User: The target is a cysteine-rich CPCC domain-containing protein from Burkholderiaceae, and the binder is an antibody Fv.

Target: MDLEYQCNCCDYFTVDARGEWEICPVCFWEDDGFGLDDLDSWSGANHGLTLRQARANFARIGACCEAMRSKVLPVEERGRYRYVPRQV

Starting design: VH: QVQLQQSGPRLVRPSQTLSLTCAISGDSISSRYSVWSWIRQSPSRGLEWLGRTKRSESGKNDYAVSVKSRITVNPDTSRNQFTLQLNSVTPEDTALYYCARVDLEQDVGGLYFDYWGQGTLVTVSS VL: QSALTQPASVSGSPGQSITISCTGTSSDIGLGDYVSWYQQHPDKAPKVLLYEVSKRPSGVSSRFSGSKSGNTASLTISGLQAEDQADYHCSSKELGMTFVFGGGTKLTVL

Where do they meet?

Expert: The site is mostly loops and strands, with acidic D16, E20, E22 and E30 alongside W21, F34, W42 and H47. Binder residues carry HC or LC, for heavy or light chain, and unlabelled residues are the target's. Numbering is sequential along each chain. All structures and binding outcomes here are computed, not measured.

User: HC R55 lies against E20 and W21 and hydrogen-bonds to the G19 backbone. After mutating HC R to G at position 55, does binding go down?

Expert: Yes, predicted binding goes down, so the starting design stays. Glycine makes no lasting contact, and HC S56 loses a backbone hydrogen bond to E20. The arginine probably anchors this loop.

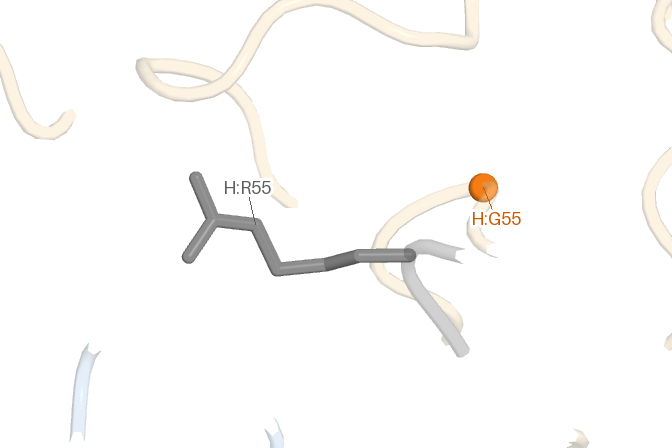
HC R to G at position 55, old side chain gray and new orange, with no target residue (blue in other close-ups) near enough to draw. In every panel, a dashed line is a polar contact in that particular model; the text goes by what most predictions agree on, which may be fewer bonds.

User: HC K60 forms a salt bridge with D16 and touches E22. Does HC K to S at position 60 push affinity up or down?

Expert: Neither direction, the prediction suggests, and lysine stays. Serine only grazes E20, so that salt bridge seems dispensable here.

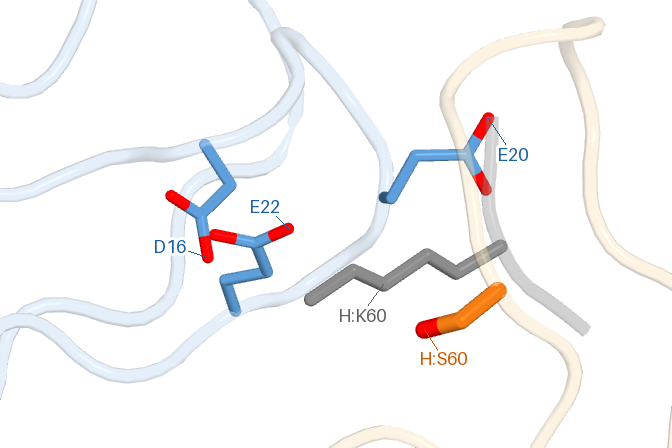
HC K to S at position 60, with target D16, E20 and E22.

User: HC Q106 has no stable contact, HC L111 touches G44, and LC D33 brushes H47. Do HC Q to P at position 106, HC L to I at position 111 and LC D to N at position 33 make the binder stickier?

Expert: Yes, stickier as modelled, making this the best design so far. Proline settles against F34, while the other two touch what their predecessors did. Added nonpolar contact may help, but this round isolates no single mutation.

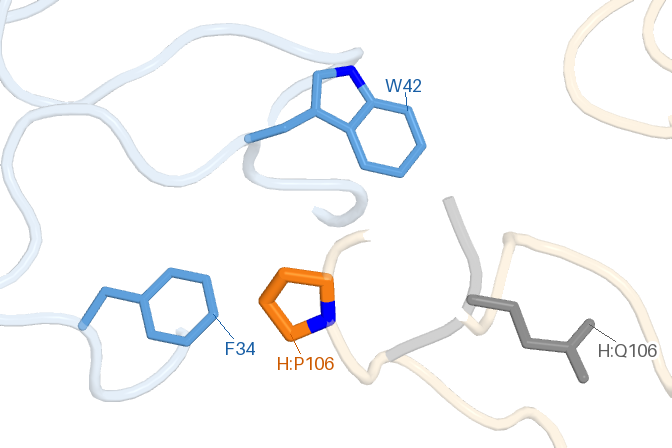
HC Q to P at position 106, with target F34 and W42.

User: HC R55 contacts G19, E20 and W21, HC S56 hydrogen-bonds to E20, and LC L31 touches A67. How does binding shift with HC R to Y at position 55, HC S to N at position 56 and LC L to D at position 31?

Expert: Predicted binding shifts downward, so none is kept. Asparagine contacts A17 and E20, and aspartate pairs with K71. Tyrosine holds E20 but gives up G19 and W21, which may outweigh the gains.

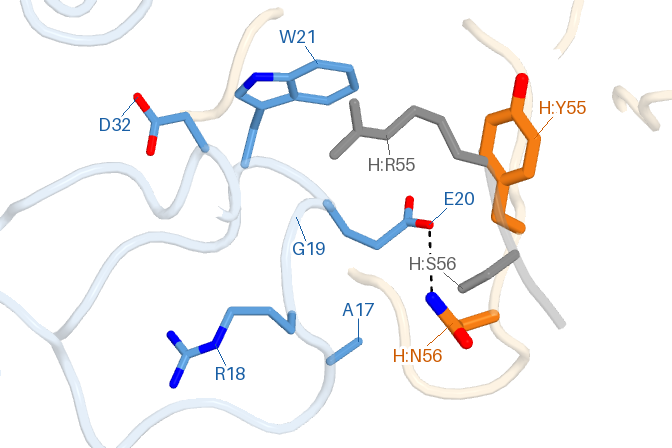
HC R to Y at position 55 and S to N at position 56, with target A17, G19, E20 and W21.

User: HC K54 only skims E20. What consequence does HC K to G at position 54 have?

Expert: Computed binding becomes stronger, and the mutation is carried forward. Glycine itself hardly meets the target, but HC K60 gains contacts with E20 and a salt bridge with E22. Glycine's flexible backbone probably lets the loop seat better.

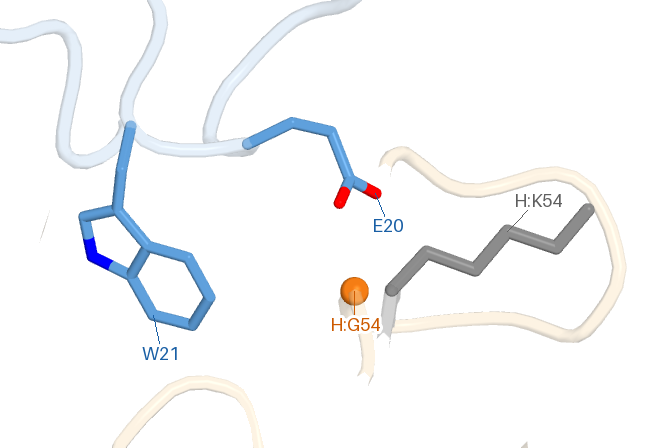
HC K to G at position 54, with target E20 and W21.

User: HC R52 and LC M97 both rest against W21, and LC Y34 against H47. Is HC R to V at position 52, with LC Y to N at position 34 and LC M to Y at position 97, a stronger binder, a weaker binder or no change?

Expert: A much weaker binder by prediction, so it is dropped. No reliable pose emerges. Disturbed packing around W21 is one possible cause.

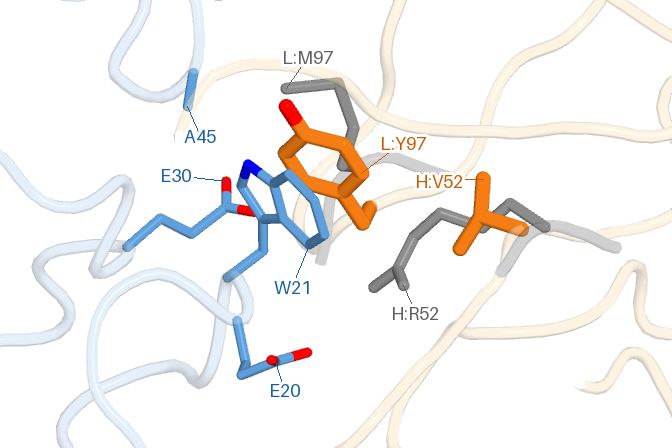
LC M to Y at position 97 and HC R to V at position 52, with target E20, W21, E30 and A45.

User: HC R52 touches W21, LC N33 brushes H47, and the LC G96 backbone hydrogen-bonds to E30. After HC R to W at position 52, LC N to K at position 33 and LC G to R at position 96, does binding go down?

Expert: Yes, predicted binding goes far down, and nothing is kept. The placement is too uncertain to read contacts, though the larger side chains may not fit.

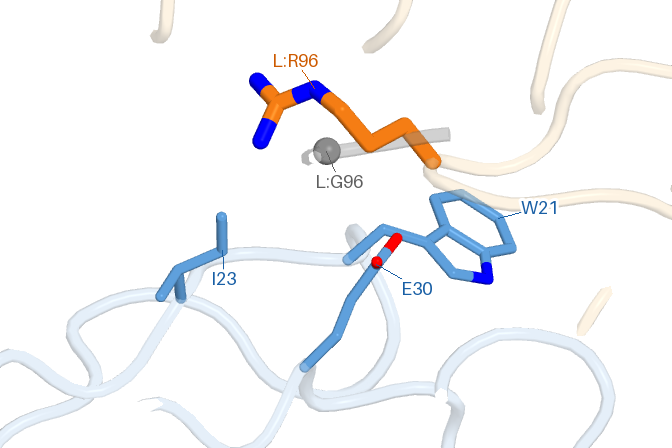
LC G to R at position 96, with target W21, I23 and E30.

User: HC G59 grazes E20, LC L95 touches I23, and LC M97 contacts W21, E30 and A45. Do HC G to Y at position 59, LC L to R at position 95 and LC M to Y at position 97 push affinity up or down?

Expert: Sharply down, as computed, so the best design so far stands. Without a trustworthy pose, disruption of the LC loop's nonpolar contacts is only a guess.

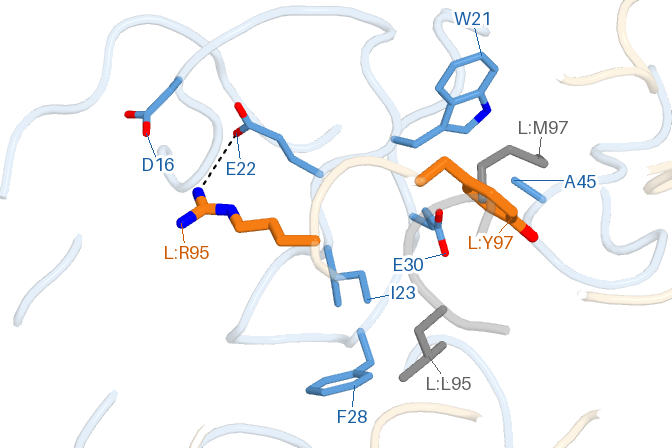
LC M to Y at position 97 and L to R at position 95, with target W21, I23, E30 and A45.

User: HC S34 skims W21, HC R52 lies against it, and LC G96 bonds to E30. Do HC S to R at position 34, HC R to N at position 52 and LC G to K at position 96 make the binder stickier?

Expert: No, it is predicted to be far less sticky and is set aside. The pose is again uncertain. Adding positive charge is apparently not enough for this acidic site.

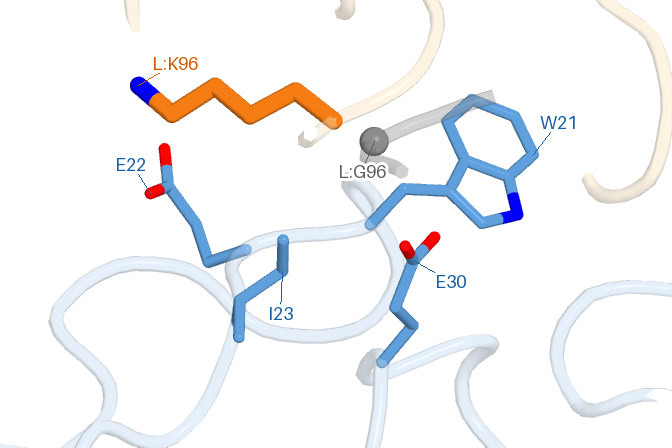
LC G to K at position 96, with target W21, E22, I23 and E30.

User: HC G54 brushes E20 and W21, HC D103 has no lasting contact, and HC P106 touches F34. How does binding shift with HC G to K at position 54, HC D to A at position 103 and HC P to R at position 106?

Expert: It shifts far downward in the prediction, so all are discarded. Arginine forms salt bridges with D32 and D38 and contacts F34, S41 and W42, but HC K60 loses its gains at E20 and E22. Undoing the helpful glycine may contribute, and new contacts need not mean a better design.

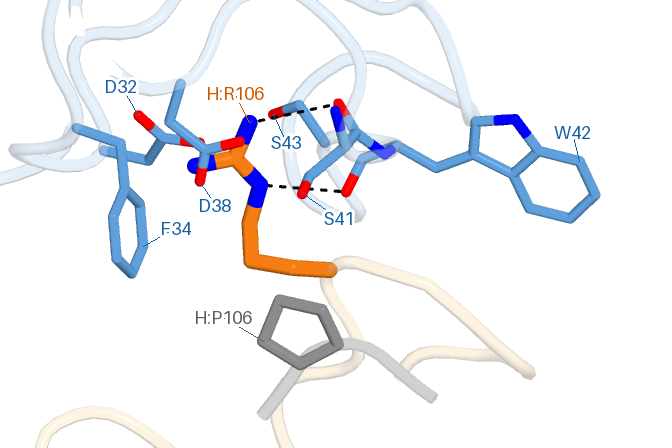
HC P to R at position 106, with target D32, F34, D38, S41 and W42.

User: LC L95 rests on I23. What consequence does LC L to G at position 95 have?

Expert: Modelled binding becomes much weaker, so leucine stays this round. Glycine scarcely reaches I23 or E30, and HC P106 loses F34. Leucine's nonpolar bulk seems to steady this design.

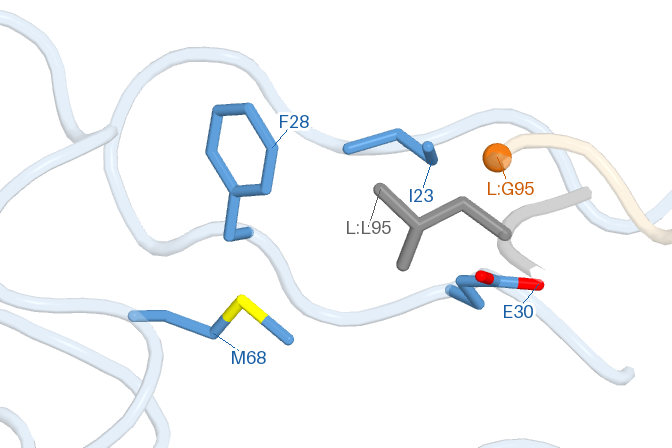
LC L to G at position 95, with target I23, F28, E30 and M68.

User: HC E105 has no stable contact, LC K93 pairs with E30 and contacts A45, and LC L95 touches I23. Sort HC E to R at position 105, with LC K to Y at position 93 and LC L to G at position 95: stronger, weaker or no change?

Expert: A stronger binder by prediction, and now the best design so far. Tyrosine hydrogen-bonds to E30 and lies against E30 and H47, while arginine and glycine make little or no contact. HC L104 gains A45, and HC P106 moves from F34 to W42. The glycine that hurt alone is tolerated here, perhaps because its companions reseat the interface.

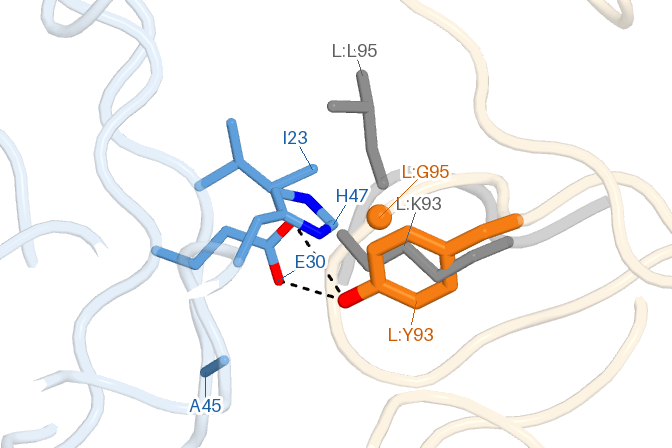
LC K to Y at position 93 and L to G at position 95, with target I23, E30, A45 and H47.

User: HC S56 grazes E20, LC Y34 touches H47, and LC Y93 spans E30 and H47. After HC S to W at position 56, LC Y to F at position 34 and LC Y to H at position 93, does binding go down?

Expert: Yes, computed binding falls steeply, and none is kept. Tryptophan finds no steady partner, and phenylalanine touches H47 and M68. Histidine keeps the E30 hydrogen bond but loses tyrosine's packing, which may matter.

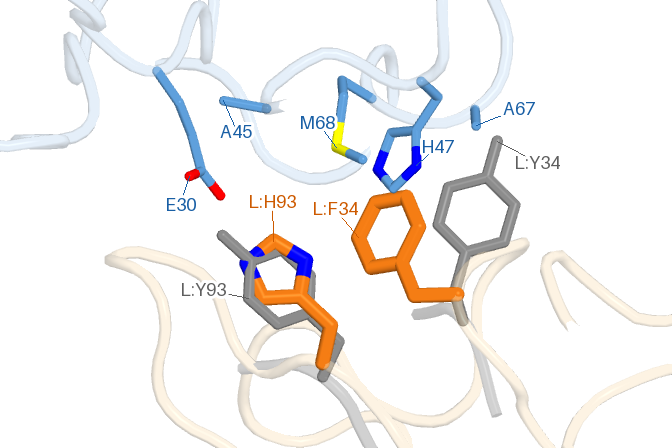
LC Y to H at position 93 and Y to F at position 34, with target E30, H47 and M68.

User: HC K60 pairs with D16 and E22, HC V102 has no lasting contact, and LC Y93 meets E30 and H47. Do HC K to E at position 60, HC V to I at position 102 and LC Y to K at position 93 push affinity up or down?

Expert: Far down, as predicted, so they are dropped. Lysine pairs with E30 but misses H47, and glutamate keeps only a backbone bond to E20. Unlike the tolerated serine, glutamate may be repelled by this acidic patch.

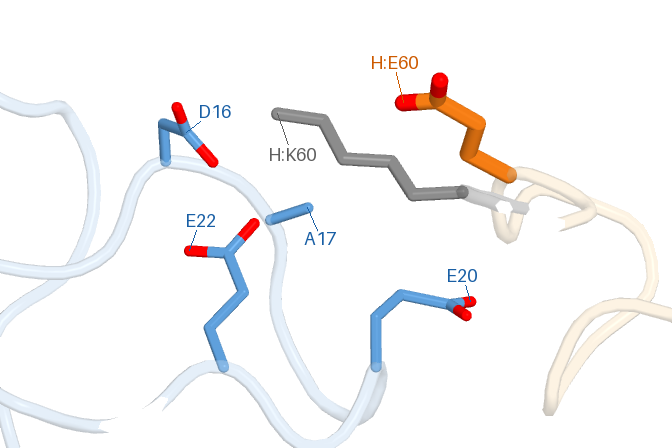
HC K to E at position 60, with target D16, A17, E20 and E22.

User: HC R55 contacts G19, E20, W21 and D32, LC L31 brushes A67, S70 and K71, and LC Y93 holds E30 and H47. Do HC R to N at position 55, LC L to V at position 31 and LC Y to V at position 93 make the binder stickier?

Expert: No, it is expected to be far less sticky and is not kept. There is no dependable pose, but the shorter side chains plausibly cannot reach the old partners.

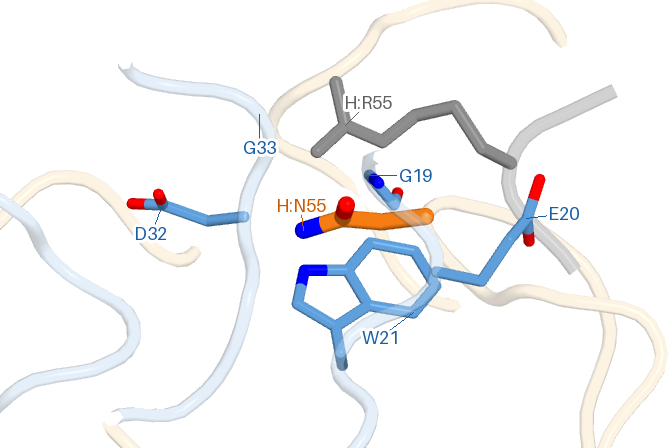
HC R to N at position 55, with target G19, E20, W21 and D32.

User: Which design is best overall?

Expert: The one carrying HC G54, R105, P106 and I111 with LC N33, Y93 and G95. It is predicted to bind far better than the start, with a confidently modelled interface.

Final design: VH: QVQLQQSGPRLVRPSQTLSLTCAISGDSISSRYSVWSWIRQSPSRGLEWLGRTGRSESGKNDYAVSVKSRITVNPDTSRNQFTLQLNSVTPEDTALYYCARVDLRPDVGGIYFDYWGQGTLVTVSS VL: QSALTQPASVSGSPGQSITISCTGTSSDIGLGNYVSWYQQHPDKAPKVLLYEVSKRPSGVSSRFSGSKSGNTASLTISGLQAEDQADYHCSSYEGGMTFVFGGGTKLTVL

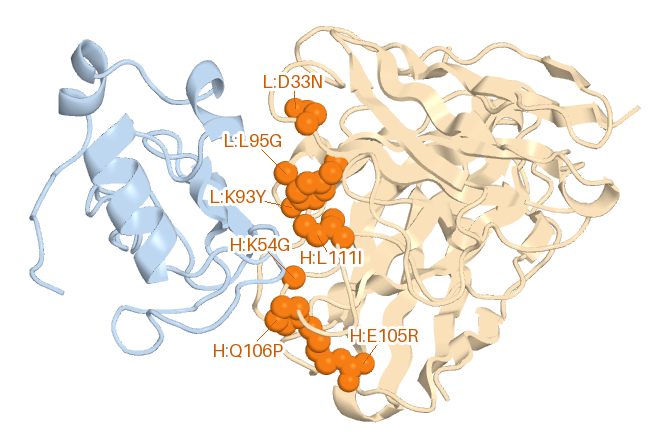
The final complex, target pale blue and binder pale orange, with side chains that differ from the start as orange spheres.

User: What does this target want from a binder?

Expert: The predictions favor arginines at HC 52 and 55, which lie against W21 and hydrogen-bond to the nearby target backbone. They favor glycine at HC 54, with HC K60 facing D16 and E22. Nonpolar HC L104, HC P106, HC I111 and LC M97 cover W21, W42 and A45. Tyrosines at LC 34 and 93 meet H47, while LC Y93 and the LC G96 backbone hold E30.

They disfavor replacing HC R55, or removing the LC L95 side chain on its own. Replacing HC R52, adding bulk at LC 96 or 97 and placing an acid at HC 60 also look best avoided, though that evidence comes only from combined mutations.